Q: The target is the bacterial sulfur reduction protein DsrE: MNTDGKEKLFVVVNASGFNNMGRVKTALMFATVAAGADYRSVLYTVQDGVDIMIKGEIGKHEKCVPGSPSLSRRLNEALDAGVEILCCSQAVKNKGVEKKDLITGVGIAGAMTLIQLTAQARGILTF

The starting binder is this nanobody: DVQLVESGGGLVHPGGSLRLSCAASGRTFSTYYMGWFRQAPGKDREFVAAINMDDGITYYADSVQGRFTISRDNDKNSVYLQMNSLKPEDTAVYYCAAKRRNRGRLYPENVDYWGRGTQVTVSS

Predicted complex (target, then binder):
């Protein structure tokens, strides 16, 4: 345990969207596991991954799969665990999405933020 | 011990502006979100705005997005809330808050430190 107040950083980068919901769920699950292991866990979304974070969009796309947690559940578990979710600012702009359209508690960050995060991270996973 | 001290509250007419300040002491907050919650009479305390003290990334409640701006000064261990285009529904006690960024959502039950609050009243 680090007693100086600094937490260890783990970064998950997700480019996958609704046409590959299995990857999205996996990205969320590992971000959640990292948070549960007392990491600062950051999920950085790019490209189609931003679509997941638009209000109301999960409800339009997710389907009930027996024995498998829904995308909504995976997202809420991640947020409840304290996963920081960031959307790439360029992807948000390219999609014509405004900050008010994103799920409350999701941030927007630029490419330099991702580079700085990954340079500091103890681990990086991409999806 | 940790203290969060708010200032800058007051009475303004609709459409007016106010700037709230919160000075923090007693520890370093670089691994925290700092920000503001508010409580109107008869309502639950609700999230307003937060800033990650490390990287400066900001978060806003839907009801204030575009009207309020949160900022920080790490040298003074302080956060500020610029409130523009104020409406009667913004009337509330505003509480400064500090929350560890790796523990739960920006909900009141997850806040580690609270200020005493400052009153904001928007009225004709």
């Amino acid at each position: 345990m680090n007693t100086d107040g600094k937490e260890k950083l783990f970064v998950v980068v997700n480019a996958s969207g609704f046409n590959n919901m299995g990857r999205v769920k996996t990205a969320l699950m590992f971000a959640t596991v990292a948070a549960g292991a007392d990491y600062r866990s950051v999920l950085y979304t790019v490209q189609d991954g931003v679509d997941i974070m638009i209000k109301g969009e999960i409800g339009k796309h997710e389907k009930c799969v027996p024995g498998s947690p829904s995308l909504s559940r995976r997202l809420n578990e991640a947020l409840d665990a304290g996963v920081e979710i960031l959307c790439c600012s360029q992807a948000v702009k390219n999609k014509g999405v405004e900050k008010k359209d994103l799920i409350t508690g999701v941030g927007i960050a630029g490419a330099m933020t991702l580079i700085q995060l990954t340079a500091q991270a103890r681990g990086i996973l991409t999806f | 011990d940790v203290q969060l001290v708010e200032s800058g509250g007051g009475l303004v007419h609709p459409g007016g502006s106010l700037r709230l300040s919160c000075a923090a002491s007693g520890r370093t907050f670089s691994t925290y979100y700092m920000g503001w919650f508010r409580q109107a009479p008869g309502k639950d305390r609700e999230f307003v705005a937060a800033i990650n003290m490390d990287d400066g990334i900001t978060y806003y409640a839907d009801s204030v997005q575009g009207r309020f701006t949160i900022s920080r000064d790490n040298d003074k261990n302080s956060v500020y809330l610029q409130m523009n285009s104020l409406k009667p529904e913004d009337t509330a006690v505003y509480y400064c808050a500090a929350k560890r960024r790796n523990r739960g959502r920006l909900y009141p039950e997850n806040v580690d430190y609270w200020g005493r609050g400052t009153q904001v009243t928007v009225s004709s």

A: All structures and outcomes here are predictions, and none has been checked by experiment.

Q: The first step changes the binder's arginine 103 to lysine, in CDR3. What happens?

A: Arg103 has no stable contact with the target. The mutant scores above the start and becomes the reference. Lys103 makes no stable contact either. Elsewhere, binder Asn102 settles against target Arg40, while binder Asp55 loses its salt bridge to it. These contacts don't clearly explain the gain.

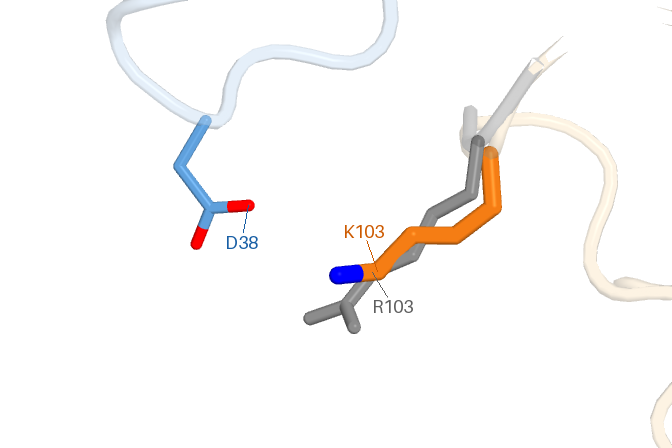
Arginine 103 to lysine near target Asp38, with the old side chain gray, the new one orange and target residues blue. Each close-up shows one of several predicted models, with close polar atoms joined by dashes; the text goes by what most predictions agree on, which may be fewer bonds.

Q: What about arginine 105 to tyrosine, also in CDR3?

A: Arg105 hydrogen-bonds to target Asn76, lies against Leu79 and Asp80, and forms a salt bridge with Asp80. Tyrosine scores far below the reference. The binder can no longer be placed reliably, probably because a neutral ring cannot replace that charge pairing.

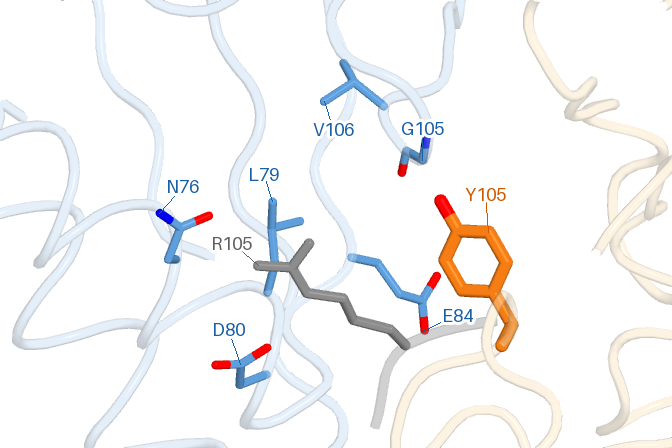
Arginine 105 to tyrosine, overlaid on the earlier pose, with target Asn76, Leu79 and Asp80.

Q: And asparagine 102 to glutamine?

A: Asn102 rests against target Arg40. This mutation scores below the reference. Gln102 contacts target Tyr39 and Arg40 and hydrogen-bonds to the Asp38 backbone, while salt bridges appear elsewhere. The added contacts leave the drop unexplained.

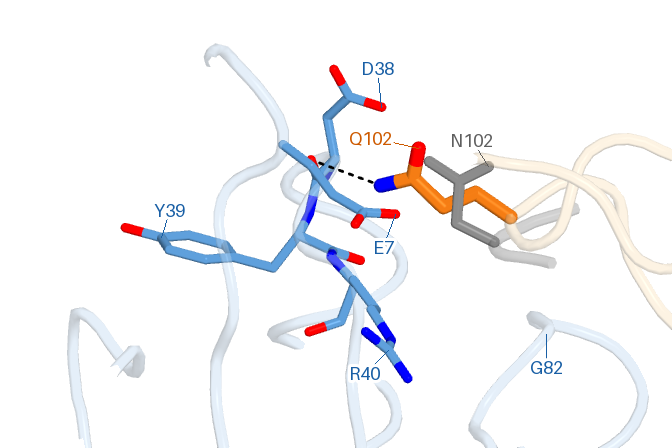
Asparagine 102 to glutamine, with target Asp38, Tyr39 and Arg40.

Q: In CDR2, how does aspartate 54 to glutamate fare?

A: Asp54 only grazes target Arg40. The variant scores above the reference and replaces it. Glu54 forms salt bridges with target Lys6 and Arg40, so the extra methylene seems to bring its negative charge within reach of both.

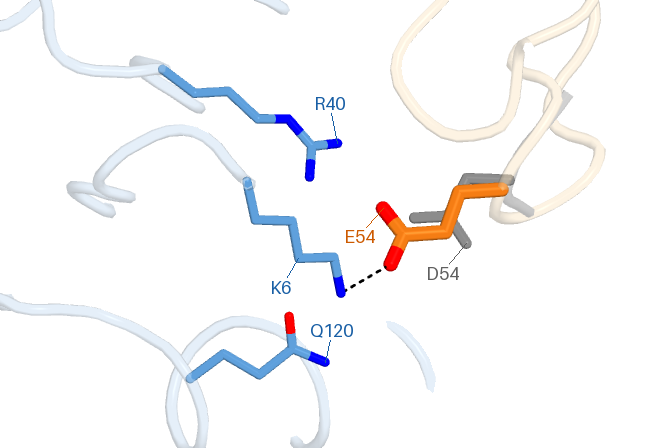
Aspartate 54 to glutamate, with target Lys6, Arg40 and Gln120.

Q: What does arginine 100 to histidine do in CDR3?

A: Arg100 lightly brushes target Glu7. Histidine scores below the reference and is set aside. It brushes Glu7 too, but binder Tyr33 loses its packing against target Glu84, and binder Glu54 its bridge to target Lys6. The cost may be indirect.

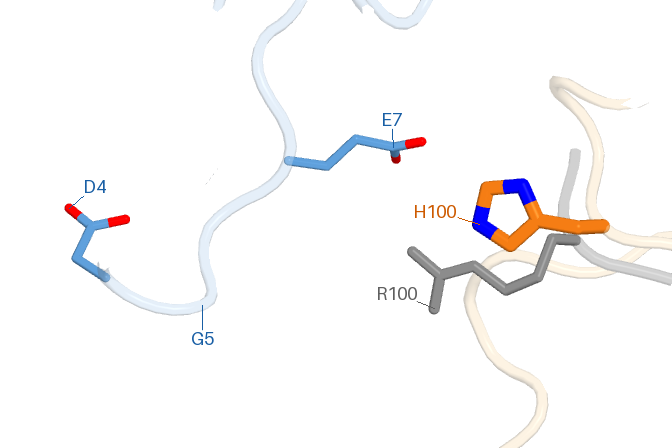
Arginine 100 to histidine, with target Asp4, Gly5 and Glu7.

Q: How about aspartate 55 to leucine, in CDR2?

A: In the current reference, Asp55 again has a salt bridge to target Arg40. Leucine scores above it and is carried forward. Leu55 packs against target Thr113, and binder Ile57, Arg101 and Arg105 add contacts with target Gly107, Glu84 and the Asn76 backbone, respectively. With binder Glu54 already pairing with Arg40, nonpolar packing may be worth more than a second acid.

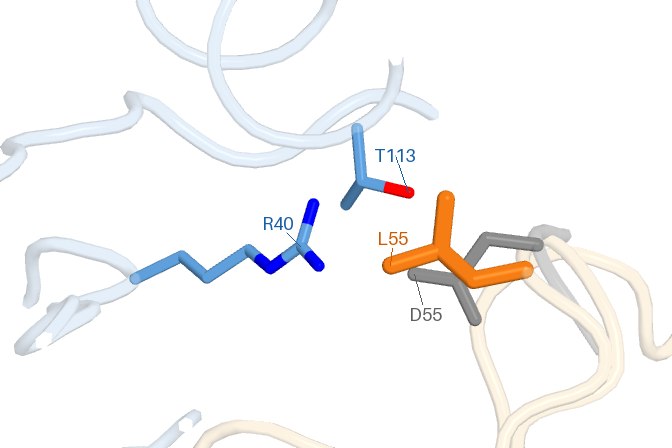
Aspartate 55 to leucine, with target Arg40 and Thr113.

Q: The next step combines threonine 28 to aspartate, threonine 58 to aspartate and arginine 100 to histidine. What follows?

A: Thr58, in CDR2, has a backbone hydrogen bond with target Lys99. Neither Thr28, in CDR1, nor Arg100 holds a contact now. Together the mutations score above the reference, and all three are kept. Asp58 retains the hydrogen bond and adds a salt bridge to Lys99, His100 meets target Thr3, and Asp28 stays free. The new bridge plausibly helps, but no mutation can be credited individually.

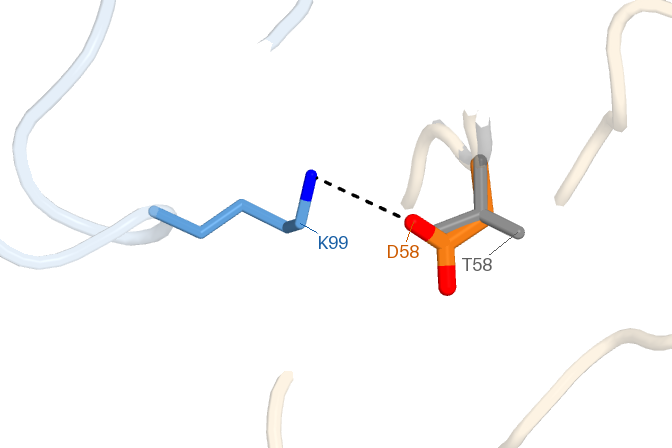
Threonine 58 to aspartate, with target Lys99.

Q: What about tyrosine 32 to phenylalanine, in CDR1?

A: Tyr32 has no lasting contact with the target. The variant scores about level with the reference, which stays. Phe32 has none either, and the hydroxyl appears dispensable.

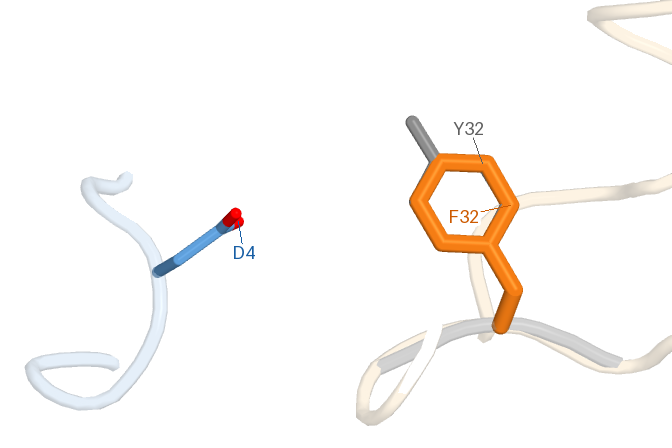
Tyrosine 32 to phenylalanine, with target Asp4.

Q: Back in CDR3, what comes of asparagine 102 to tyrosine?

A: Asn102 still leans on target Arg40. Tyrosine scores below the reference. It gives up that contact and merely skims target Tyr39, Ala81 and Gly82. Since glutamine also fell short, this position may prefer a compact side chain.

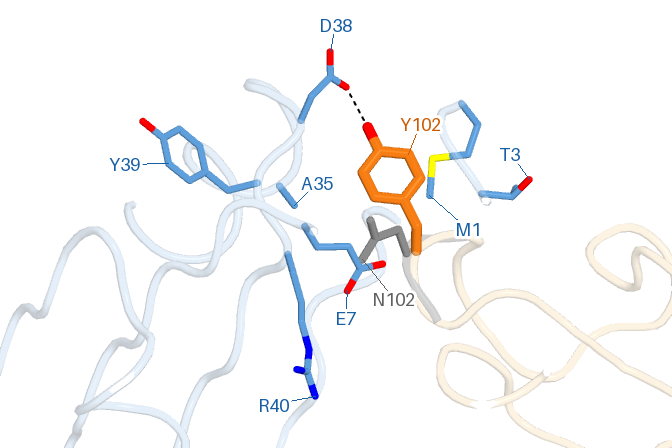
Asparagine 102 to tyrosine, with target Asp38, Tyr39 and Arg40.

Q: And glycine 104 to leucine?

A: Gly104 sits just within reach of target Leu79, Asp80 and Gly82. The result scores far below the reference, although Leu104 packs against target Asp80 and Ala81. The loop may need glycine's small size or backbone freedom next to binder Arg105.

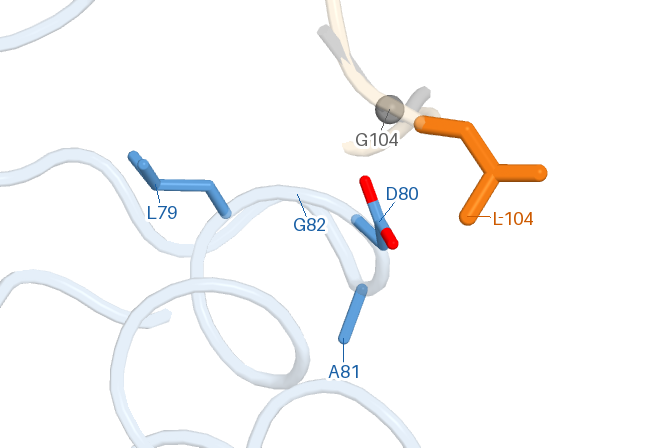
Glycine 104 to leucine, with target Leu79, Asp80, Ala81 and Gly82.

Q: What happens with asparagine 52 to threonine, in CDR2?

A: Asn52 hydrogen-bonds to target Glu84. The two designs score about the same, so asparagine remains. Thr52 has no stable contact, and binder Leu55 leaves target Thr113, while framework Asp62 gains a hydrogen bond to target Thr104. These changes may offset each other.

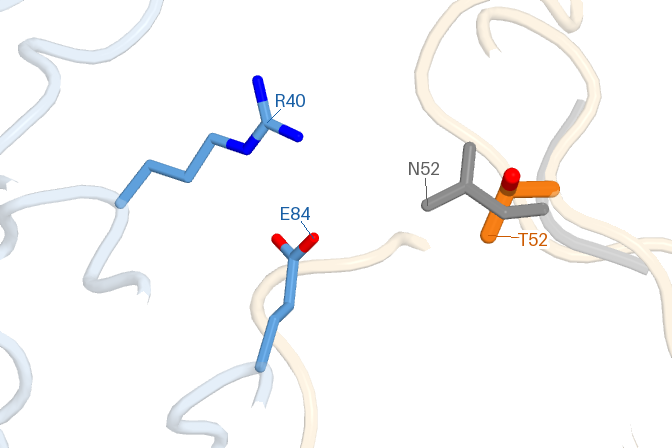
Asparagine 52 to threonine, with target Arg40 and Glu84.

Q: How do threonine 31 to serine, aspartate 58 to tyrosine and tyrosine 59 to lysine do together?

A: Thr31, in CDR1, grazes target Glu7. In CDR2, Asp58 bonds with target Lys99, and Tyr59 covers target Gly105, Val106 and Gly107. This combination scores far below the reference, with no dependable binding pose. Losing both a salt bridge and a ring suited to a glycine-rich surface is a likely cause, though the effects cannot be separated.

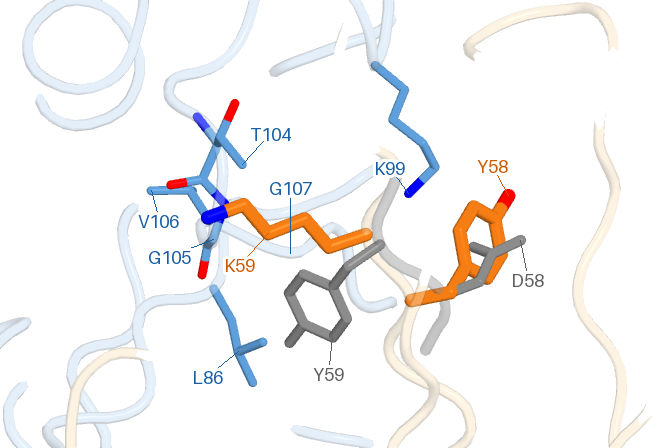
Aspartate 58 to tyrosine and tyrosine 59 to lysine, overlaid on the earlier pose, with target Lys99 and Gly105 to Gly107.

Q: What about tyrosine 32 to aspartate?

A: Tyr32 has no firm partner on the target. Aspartate scores far below the reference. It finds no partner either, but the pose shifts: binder Leu55 and Ile57 leave target Thr113 and Gly107 for Glu84, and binder Asp58 loses its backbone hydrogen bond to target Lys99. As phenylalanine is tolerated, a ring here may support the binder's own loops.

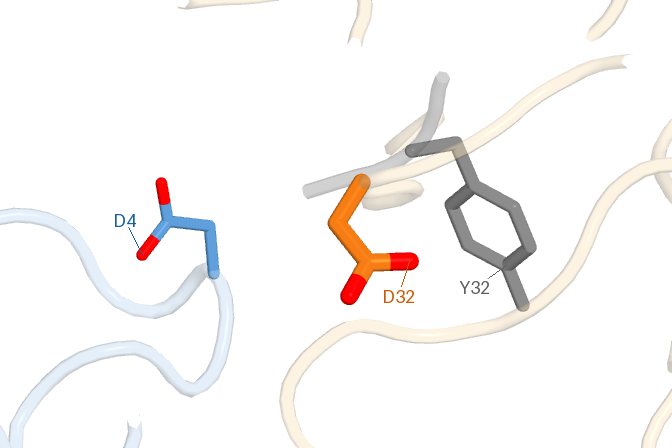
Tyrosine 32 to aspartate, with target Asp4.

Q: This step joins tyrosine 32 to phenylalanine, tyrosine 33 to phenylalanine and isoleucine 57 to leucine. How does it compare?

A: In CDR1, Tyr32 is unengaged and Tyr33 brushes target Glu84. In CDR2, Ile57 fits against target Leu86 and Gly107. The trio scores far below the reference. Neither phenylalanine holds a contact, Leu57 only skims target Leu86 and Ile108, and framework Gln65 comes off target Lys99. Phe32 alone is neutral, which points to position 33, position 57 or the combination.

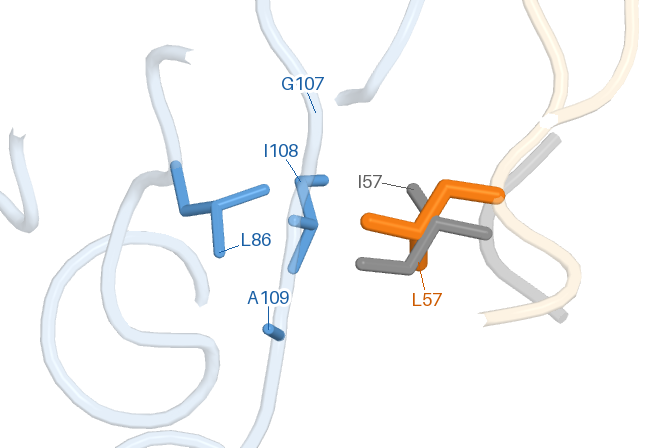
Isoleucine 57 to leucine, with target Leu86, Gly107 and Ile108.

Q: And lysine 103 to arginine, reversing the first step?

A: Lys103 just reaches target Gly82. The reversal scores roughly even with the reference, so lysine stays. Arg103 makes no stable contact, and lysine's earlier advantage may depend on the surrounding sequence.

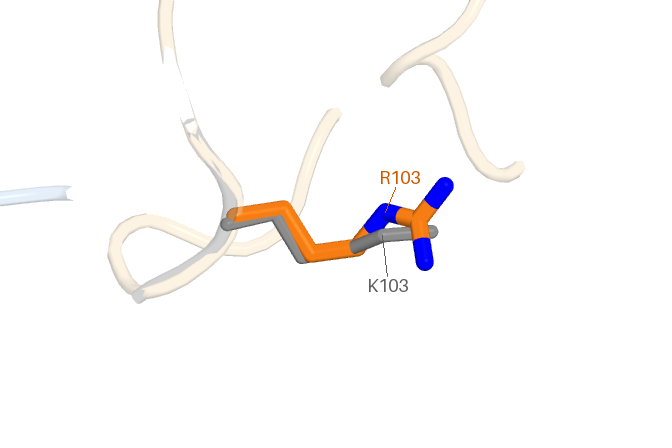
Lysine 103 to arginine, with no target residue close enough to draw.

Q: What does tyrosine 33 to asparagine do?

A: Tyr33 has only marginal contact with target Glu84. Asparagine scores far below the reference. Asn33 holds no contact, and binder Arg105 loses its packing against target Asp80. The tyrosine may help position CDR3.

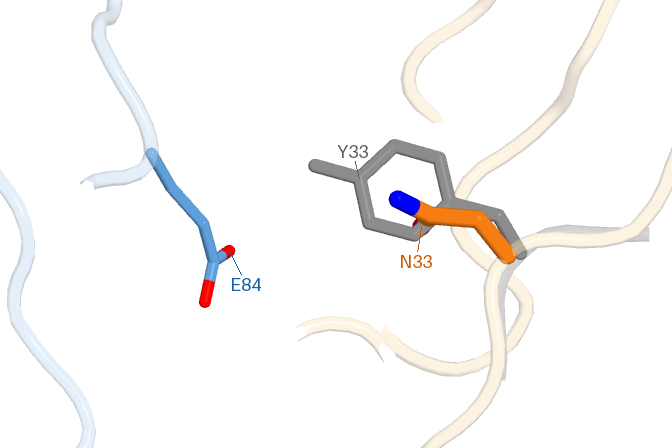
Tyrosine 33 to asparagine, with target Glu84.

Q: Which design is best overall?

A: The reference from the seventh step, which scores far above the start and has a confidently predicted interface. It carries threonine 28 to aspartate, aspartate 54 to glutamate, aspartate 55 to leucine, threonine 58 to aspartate, arginine 100 to histidine and arginine 103 to lysine.

Its sequence is: DVQLVESGGGLVHPGGSLRLSCAASGRDFSTYYMGWFRQAPGKDREFVAAINMELGIDYYADSVQGRFTISRDNDKNSVYLQMNSLKPEDTAVYYCAAKHRNKGRLYPENVDYWGRGTQVTVSS

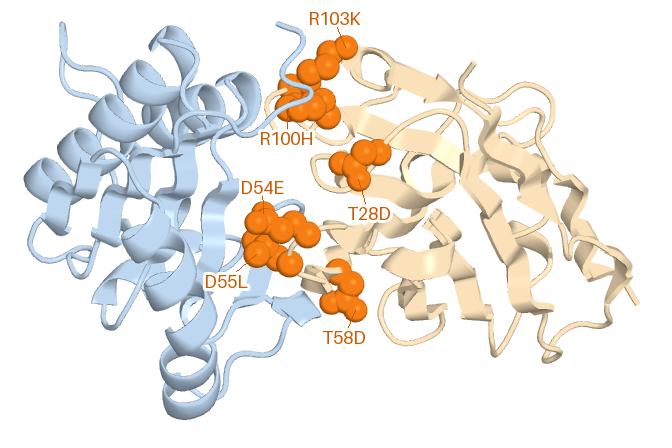
The final complex, with the target pale blue, the binder pale orange and side chains that differ from the start as orange spheres.

Q: So what does this target want from a binder?

A: The predictions favor complementary charges with enough reach. The binder's acidic Glu54, Asp58 and Asp62 meet target Arg40, Lys99 and Lys55, respectively, while its Arg101 and Arg105 meet target Glu7 and Asp80. They also favor close packing from CDR2: nonpolar Leu55 on target Thr113, branched Ile57 on target Leu86 and Gly107, and aromatic Tyr59 across target Gly105 to Gly107.

Within the binder, they favor compact Asn102, glycine at 104, an aromatic ring at 32 and tyrosine at 33. They disfavor trading Arg105 for tyrosine, enlarging 102 or 104, and replacing those CDR1 rings with small polar side chains, even though the rings hardly meet the target.